Editing an antibody Fv against a Levilactobacillus helix-turn-helix transcriptional regulator

The target is a helix-turn-helix transcriptional regulator from Levilactobacillus, possibly one domain of it: MVRKGFPLNRDYVSKPGEILAESLAALGISPGELAHRTATSPDYVAAVLRGDAQITVAFAENLAGIIEMKPAFWLRLDKNYQYFRQHGREMPPHLKK

The starting binder is an antibody Fv, with heavy-chain and light-chain variable domains: VH: DVQLKQSGPGLVQPSQSLSITCTVSGFSLTSYGIHWVRQSPGKGLEWLGVILPNGNTKYNAAFISRLTISKDNSKSQVFFKMNSLQANDTGIYYCGRDSTVFALAYWGQGTSVTVSS VL: DIQMTQTTSSLSASLGDRVTISCRASQDVAGWLNWYQQKPDGTVKLLIYYATRLQSGVPSRFSGSGSGTDYSLTISNLEQEDIATYFCQQTWGFPLTFGGGTKLEIK

Predicted starting complex, target first:
Amino acid sequence: MVRKGFPLNRDYVSKPGEILAESLAALGISPGELAHRTATSPDYVAAVLRGDAQITVAFAENLAGIIEMKPAFWLRLDKNYQYFRQHGREMPPHLKK
Amino acid sequence: DVQLKQSGPGLVQPSQSLSITCTVSGFSLTSYGIHWVRQSPGKGLEWLGVILPNGNTKYNAAFISRLTISKDNSKSQVFFKMNSLQANDTGIYYCGRDSTVFALAYWGQGTSVTVSS
Amino acid sequence: DIQMTQTTSSLSASLGDRVTISCRASQDVAGWLNWYQQKPDGTVKLLIYYATRLQSGVPSRFSGSGSGTDYSLTISNLEQEDIATYFCQQTWGFPLTFGGGTKLEIK
Repeated sequence: MVRKGFPLNRDYVSKPGEILAESLAALGISPGELAHRTATSPDYVAAVLRGDAQITVAFAENLAGIIEMKPAFWLRLDKNYQYFRQHGREMPPHLKK
Repeated sequence: DVQLKQSGPGLVQPSQSLSITCTVSGFSLTSYGIHWVRQSPGKGLEWLGVILPNGNTKYNAAFISRLTISKDNSKSQVFFKMNSLQANDTGIYYCGRDSTVFALAYWGQGTSVTVSS
Repeated sequence: DIQMTQTTSSLSASLGDRVTISCRASQDVAGWLNWYQQKPDGTVKLLIYYATRLQSGVPSRFSGSGSGTDYSLTISNLEQEDIATYFCQQTWGFPLTFGGGTKLEIK
């Protein structure tokens, strides 16, 4: 059994960094290329991919030019993930936008 | 179980072409990229290129003029072809499955290639 | 291209020892660094990814550390099966590049 930071219940919430990493691997885009094309720092890109940083609106908008996903996809995914990290449970439907 | 099995000739004459087939199982070539890496006495491990899930390729610039990677998703086969081999191309050639952003968690058994007269 | 340097090409140690293998990148790779084990028969196995994360099925006596340009693989409590050559690899940028390897032998 491998536990990646969070207890069993984290399995209900997708990690944006893991989704992003899978997309980069599929498209053949390195983290360095991503940092360059999104005009962000290497450390920020690395932190997002690890799940340690929030996805900013600017980053999500720049991702839309690289990965065929609307900015809202990333922002919603990250909002759910950050809520889960903070509270240990999924965001209730009435708080989702 | 994820497996990558390699086949191809082990002895190649100078100026000839090298062809290796990497046959995969336990996953779909439409979901994962397949990388090629060689190991030689003079240069150690060198990344040669990748064929992506969508069929697009990226090559190491040092090899791009003579290297072609292709695949047949339905047969679960990846094809490696390198032209104009010389003595310094002698080495072991590996295919590997991309996992999380170019970490190669699964490797083929390697194909030993000798380029001689 | 990002050059990866393992200055120690060969290392001898005794069973039970703690061994540290170093790797340096020619530029900051922001923790995008992997470690591989190659057995004498040529079999290659991923040990560590993202500089510090243990791959599934790898014994916990293996650990990775480092940041920026300087990275290390540590093997605690060395065992006979650890006879191998160890390679670092950066994945920050294409082309992906490997260190020259550190061959580990048991005294």

The site covers a target helix from Glu18 to Leu27, a loop of Gly28, Ile29 and Ser30, and further helical residues between Pro31 and Arg50. Numbering runs sequentially along each chain, without an antibody numbering scheme. Every complex here is a model, and every binding outcome is a prediction drawn from such models, not a measurement. Each design is compared with the reference, the best design up to that point.

1. Heavy-chain Lys58, in CDR-H2, rests against the target's Gly28, hydrogen-bonds to its backbone and forms a salt bridge with Glu33. What does K58Y do? The design is expected to be a much weaker binder, and the starting design remains the reference. The model cannot place this variant on the target with confidence, so there are no new contacts to read. Tyrosine has no positive charge to offer the glutamate, which is a likely cause.

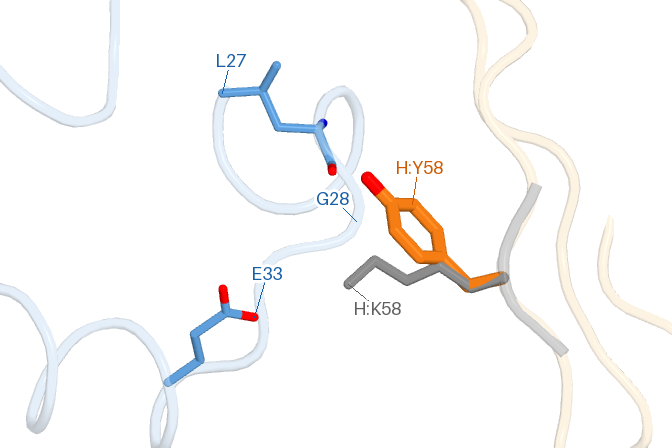
Heavy-chain K58Y is laid onto the reference's pose near target Leu27, Gly28 and Glu33, with the old side chain gray, the new one orange and target residues blue. These views use one predicted model apiece and draw its polar contacts as dashes; a bond that most other predictions lack is treated as absent in the text.

2. What if the same lysine, with its links to target Gly28 and Glu33, undergoes heavy-chain K58R? Predicted binding is improved, and this design becomes the reference. Arginine keeps the hydrogen bond and the salt bridge, although the packing against Gly28 goes, as does a contact between heavy-chain Phe102 and target Ser30. Its broad guanidinium group may span the backbone oxygen and the carboxylate more comfortably than lysine's single amino group.

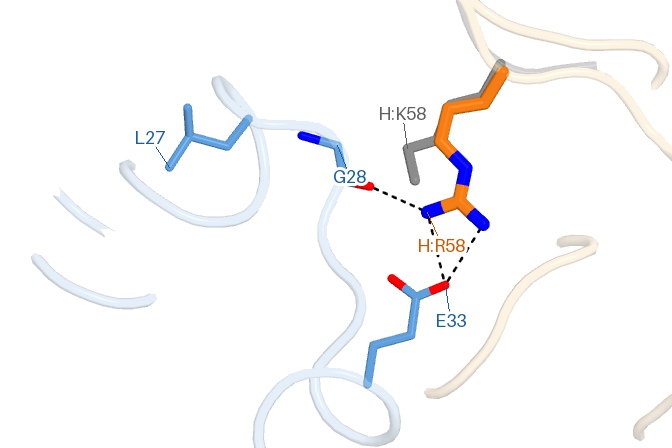
Heavy-chain K58R is shown with target Leu27, Gly28 and Glu33.

3. Heavy-chain Phe102, in CDR-H3, lies against target Ala25, Gly28 and Ile29. How does F102Y compare? Predicted binding is essentially unchanged, so the reference keeps phenylalanine. Tyrosine preserves the packing and adds hydrogen bonds to the backbone of target Leu24 and Ile29. Those bonds may only repay the cost of taking a hydroxyl out of water.

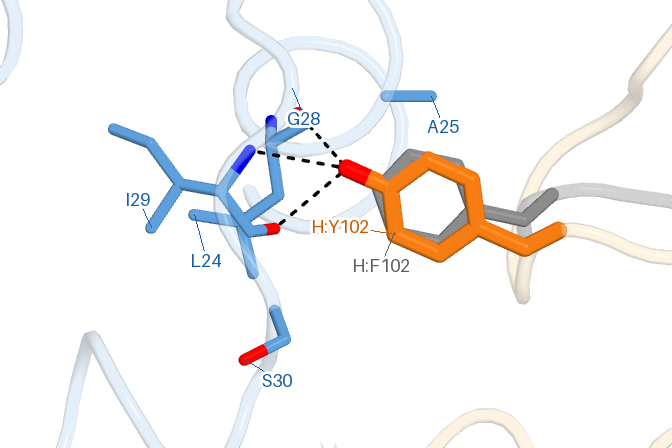
Heavy-chain F102Y is shown with target Leu24, Ala25, Gly28, Ile29 and Ser30.

4. Light-chain Gly93, in CDR-L3, only grazes target Ser30. What comes of G93D? This edit is expected to enhance affinity, and it joins heavy-chain K58R in the reference. The aspartate hydrogen-bonds to Ser30. A short side chain that accepts hydrogen bonds suits a nearby serine, and it probably turns a marginal contact into a specific one.

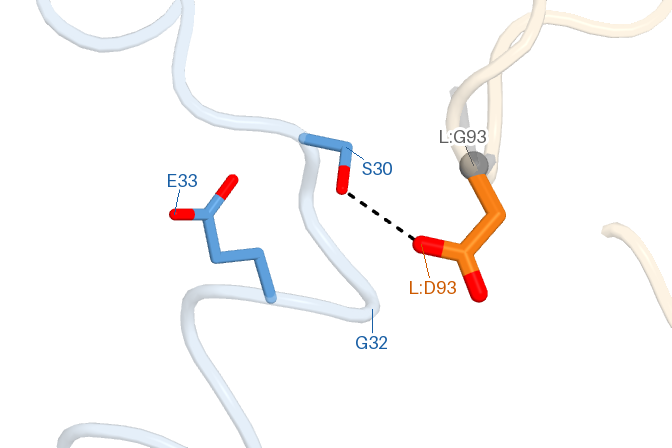
Light-chain G93D is shown with target Ser30, Gly32 and Glu33.

5. Heavy-chain Val101, in CDR-H3, makes no lasting contact with the target. Where does V101L take the design? Predicted affinity is lower, and valine stays. Leucine reaches target Ala21, but two contacts of the current reference disappear: the salt bridge from light-chain Arg53 to target Glu18, and the packing of light-chain Trp92 on target Ala46. The longer side chain may gain its contact by disturbing the fit elsewhere.

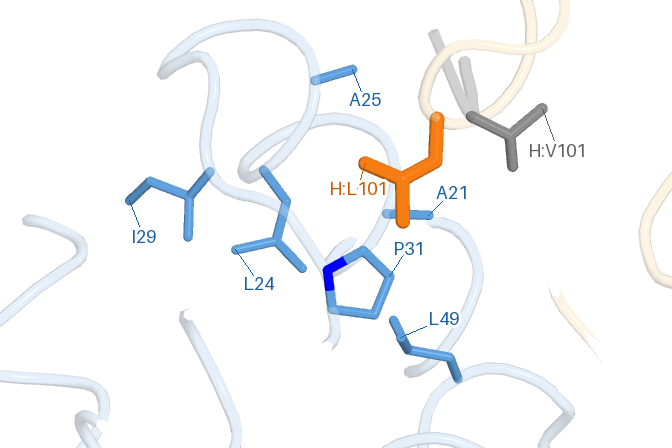
Heavy-chain V101L is shown with target Ala21, Leu24, Ala25, Ile29, Pro31 and Leu49.

6. Heavy-chain Pro53, in CDR-H2, sits against target Ala26, near the end of a helix. What is the effect of P53I? The design is a far poorer predicted binder and is set aside. Isoleucine hardly reaches Ala26, despite being larger and hydrophobic. Proline's ring restricts the backbone, so it may supply both a compact contact and the loop shape needed to make it.

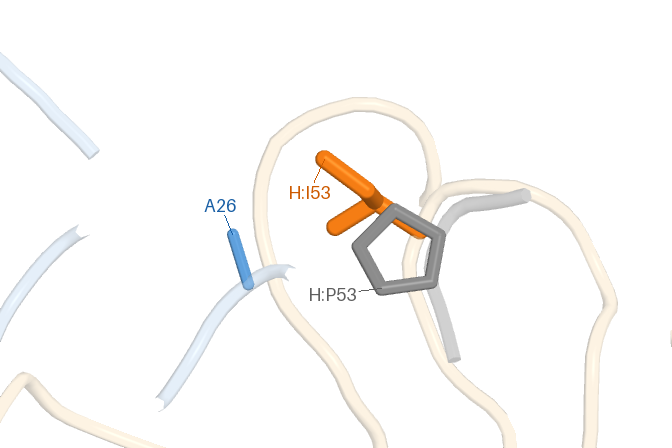
Heavy-chain P53I is shown with target Ala26.

7. And if that proline beside target Ala26 is changed by heavy-chain P53D? Predicted binding is greatly reduced, and proline is retained. Aspartate also makes only a glancing contact with Ala26, and the salt bridge from light-chain Arg53 to target Glu18 is lost. Since hydrophobic and charged replacements fare alike, the likely common cause is the loss of proline's particular shape.

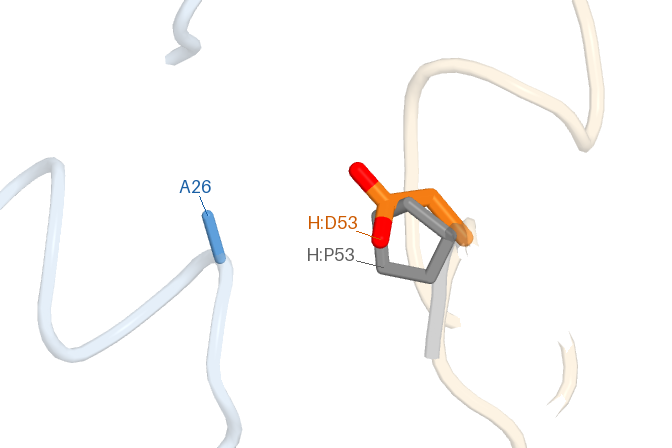
Heavy-chain P53D is shown with target Ala26.

8. Heavy-chain Arg58 links the backbone of target Gly28 with the side chain of Glu33. What happens with R58N? Predicted affinity is much lower, so arginine stays. No reliable binding arrangement emerges from the model. Asparagine can donate hydrogen bonds, but it is short and neutral. Taken with the lysine, arginine and tyrosine results, this suggests that the position needs a long, positively charged side chain.

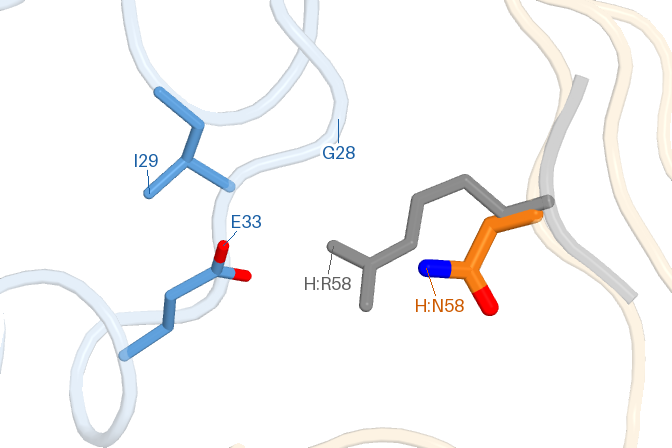
Heavy-chain R58N is laid onto the reference's pose near target Gly28, Ile29 and Glu33.

9. Heavy-chain Tyr32, in CDR-H1, has no consistent contact with the target. How does Y32D fare? It is expected to reduce affinity sharply and is not kept. Aspartate makes no consistent contact either, while heavy-chain Val101 gains one with target Ala21. The contacts do not explain the drop. One possibility is that the tyrosine supports the binder's own loops.

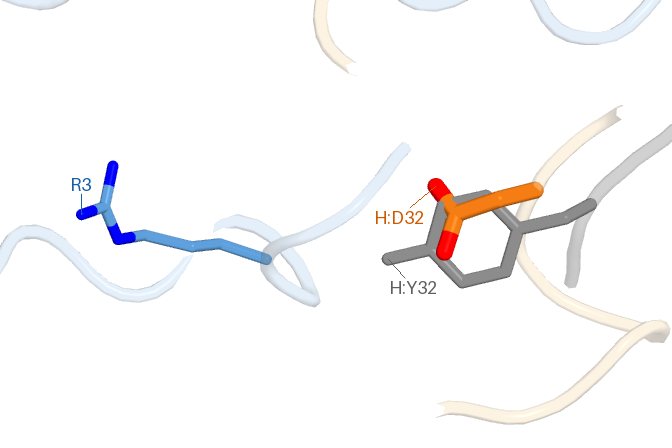
Heavy-chain Y32D is shown with target Arg3.

10. In the current reference, heavy-chain Phe102 covers target Leu24, Ala25, Gly28 and Ile29. What does F102L make of this patch? Predicted affinity is about the same, and the reference stands. Leucine touches only Ala25, and the salt bridge from light-chain Arg53 to target Glu18 goes. The position seems tolerant among bulky, largely nonpolar side chains, and losing that bridge need not by itself harm the prediction.

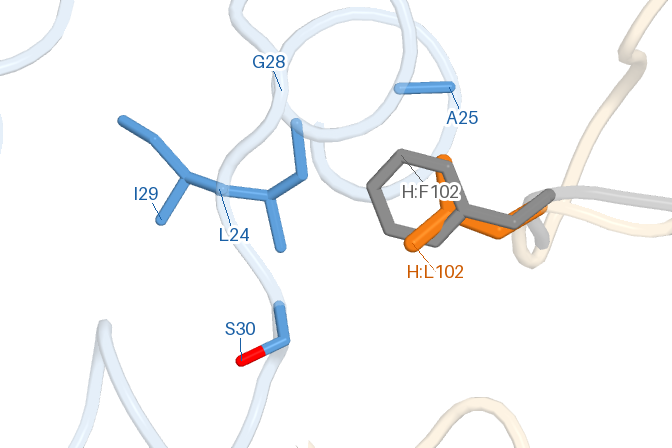
Heavy-chain F102L is shown with target Leu24, Ala25, Gly28, Ile29 and Ser30.

11. Light-chain Phe94, in CDR-L3, lies over target Gly28 and Ser30. What follows from F94S? The result is a much poorer predicted binder, and phenylalanine remains. The model is unsure how this variant sits on the target. Glycine leaves the target's backbone exposed for a flat ring to cover, and serine is probably too small to take over that role.

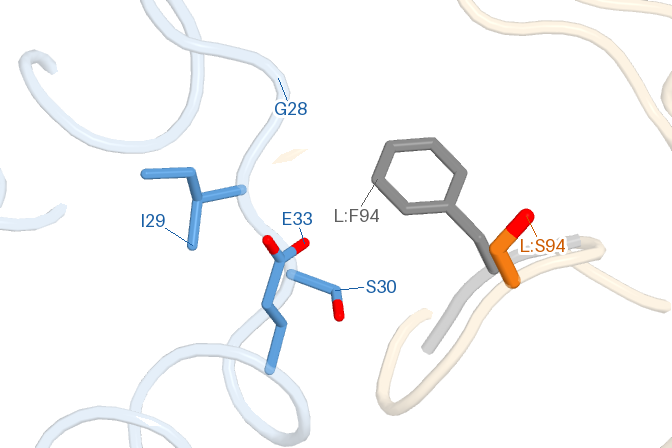
Light-chain F94S is shown with target Gly28, Ile29, Ser30 and Glu33.

12. Light-chain Tyr50, in CDR-L2, hydrogen-bonds to the backbone of target Leu49. How does the design respond to Y50G? Predicted binding is reduced, so the edit is dropped. Glycine has no stable contact with the target. Tyrosine's long, rigid side chain carries a hydroxyl out to this edge of the site, and losing that link plausibly accounts for the decline, though added loop flexibility could contribute.

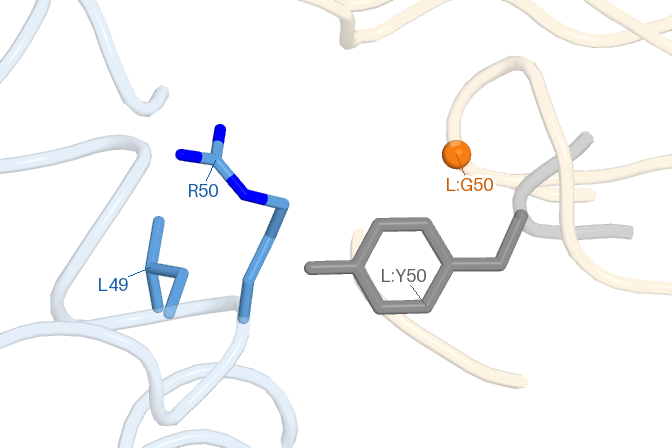
Light-chain Y50G is shown with target Leu49 and Arg50.

13. Heavy-chain Tyr32 still has no regular partner on the target. What about Y32I? This design is expected to be a far weaker binder, and tyrosine stays. Isoleucine finds no partner either, but contacts change elsewhere. Heavy-chain Val101 gains target Ala21 and Pro31, and light-chain Ala30 gains target Pro42. Light-chain Arg53 loses target Glu18, and light-chain Trp92 loses target Ala46. These scattered changes suggest an indirect effect, which hydrophobicity alone does not prevent.

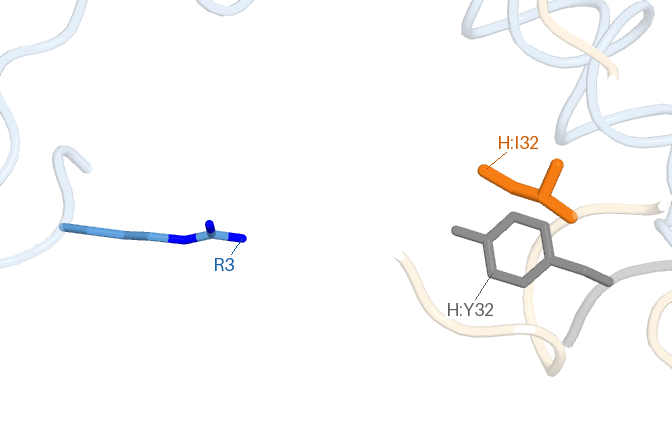
Heavy-chain Y32I is shown with target Arg3.

14. Light-chain Phe94 covers target Gly28 and Ser30. What does F94L give? Predicted affinity is far lower, leaving the reference as it is. Leucine merely brushes the two residues. It is hydrophobic but branched, and together with the serine result this suggests that the target's loop favors a broad, flat ring.

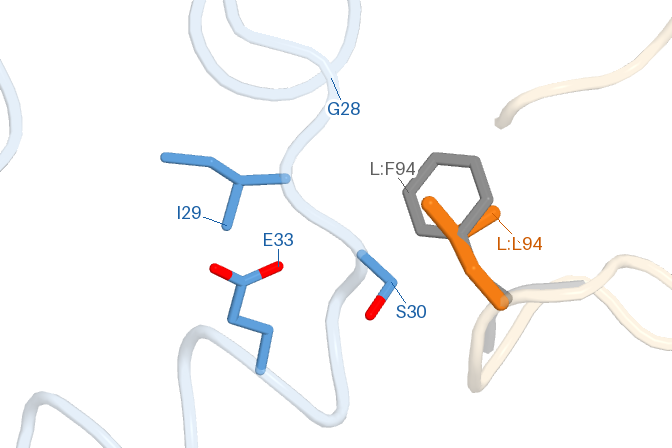
Light-chain F94L is shown with target Gly28, Ile29, Ser30 and Glu33.

15. Light-chain Trp92, in CDR-L3, spreads across target Pro31, Gly32, Pro42 and Ala46, and its backbone hydrogen-bonds to that of Gly32. What is the outcome of W92V? Predicted binding is severely reduced, and tryptophan is kept. Valine retains the backbone bond and makes another from its backbone to target Ser30, but the packing is gone and the binder shifts on the target. Light-chain Asp93 loses its bond to Ser30, and light-chain Arg53 its bridge to target Glu18. The large indole probably seats the binder in a way that backbone bonds alone cannot.

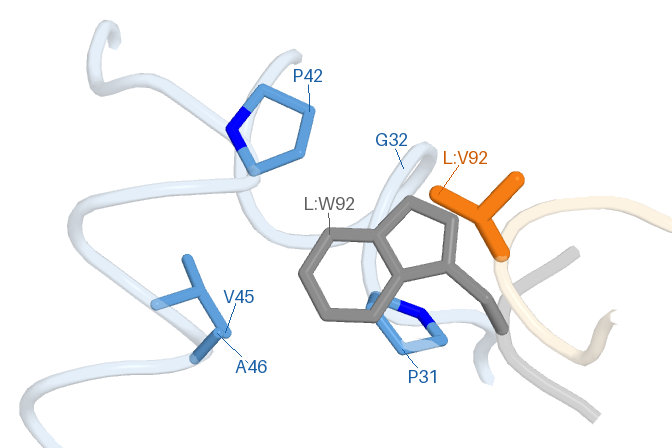
Light-chain W92V is shown with target Pro31, Gly32, Pro42, Val45 and Ala46.

16. Light-chain Asp93 hydrogen-bonds to target Ser30. What does D93Y bring? The edit is expected to reduce affinity greatly, so aspartate remains. Tyrosine gives up the bond and lies against target Gly32 and Glu33 instead. Light-chain Trp92 loses target Ala46, and light-chain Arg53 loses target Glu18. Glycine, aspartate and tyrosine together suggest a spot that rewards a short polar side chain and accommodates bulk poorly.

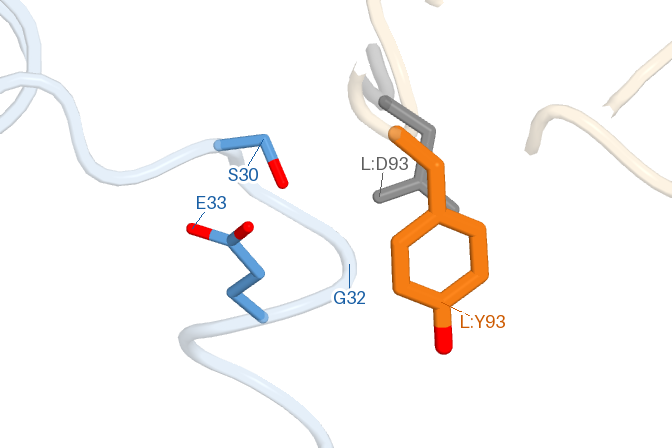
Light-chain D93Y is shown with target Ser30, Gly32 and Glu33.

17. How does heavy-chain Y32L fare, given that the tyrosine makes no sustained target contact? It is a much poorer predicted binder and is not carried forward. Leucine likewise stays clear of the target, and the bridge from light-chain Arg53 to target Glu18 is absent. That bridge also vanished with heavy-chain F102L at no evident cost, so the contacts leave this result unexplained.

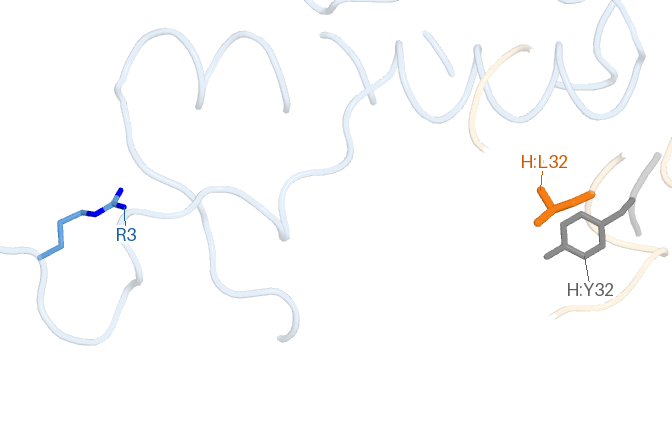
Heavy-chain Y32L is shown with target Arg3.

18. What does heavy-chain Y32F do to this same tyrosine, which lacks a persistent target contact? Predicted binding is effectively unchanged, and the reference keeps tyrosine. Phenylalanine makes no persistent contact either. The hydroxyl thus seems dispensable, whereas aspartate, isoleucine and leucine all fail to stand in for the ring. An aromatic side chain probably helps to organize the binder's loops, although the target contacts cannot show this.

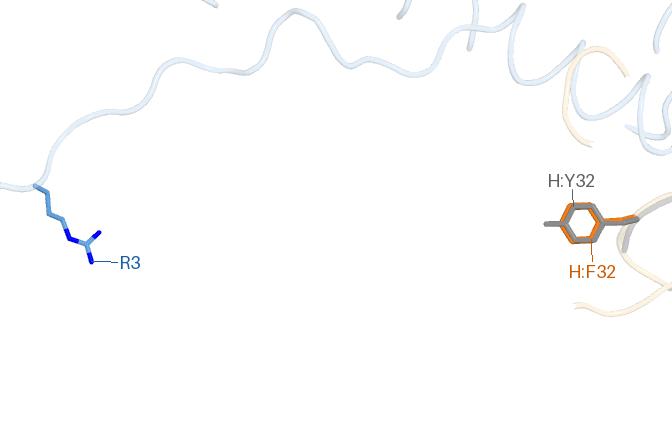
Heavy-chain Y32F is shown with target Arg3.

The best design overall carries heavy-chain K58R and light-chain G93D. It is expected to be a much stronger binder than the starting design, and its interface is modelled with confidence.

Its sequence is: VH: DVQLKQSGPGLVQPSQSLSITCTVSGFSLTSYGIHWVRQSPGKGLEWLGVILPNGNTRYNAAFISRLTISKDNSKSQVFFKMNSLQANDTGIYYCGRDSTVFALAYWGQGTSVTVSS VL: DIQMTQTTSSLSASLGDRVTISCRASQDVAGWLNWYQQKPDGTVKLLIYYATRLQSGVPSRFSGSGSGTDYSLTISNLEQEDIATYFCQQTWDFPLTFGGGTKLEIK

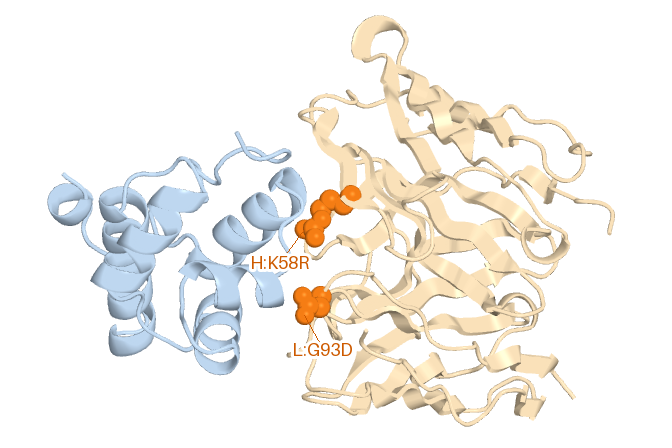
The whole final complex is shown with the target pale blue, the binder pale orange and the side chains that differ from the start as orange spheres.

What does this target want from a binder? The predictions favor a close fit around its Gly28 to Glu33 stretch. Heavy-chain position 58 needs a long positive side chain, preferably arginine, to reach target Gly28 and Glu33. In the light chain, the favored residues are tryptophan at 92 over target Pro31, Gly32, Pro42 and Ala46, aspartate at 93 for target Ser30, and phenylalanine at 94 against target Gly28 and Ser30. Around this center, the predictions favor heavy-chain Pro53 against target Ala26, light-chain Tyr50 reaching the backbone of target Leu49, and an aromatic ring at heavy-chain position 32. Heavy-chain position 102 is more forgiving, accepting phenylalanine, tyrosine or leucine.

The predictions argue against removing the charge at heavy-chain 58, replacing heavy-chain Pro53, shrinking the aromatic residues at light-chain 50, 92 and 94, or adding bulk at light-chain 93 or heavy-chain 101. They also caution against judging an edit by its contacts alone: a new contact need not improve predicted binding, and a residue with no steady hold on the target can still matter greatly.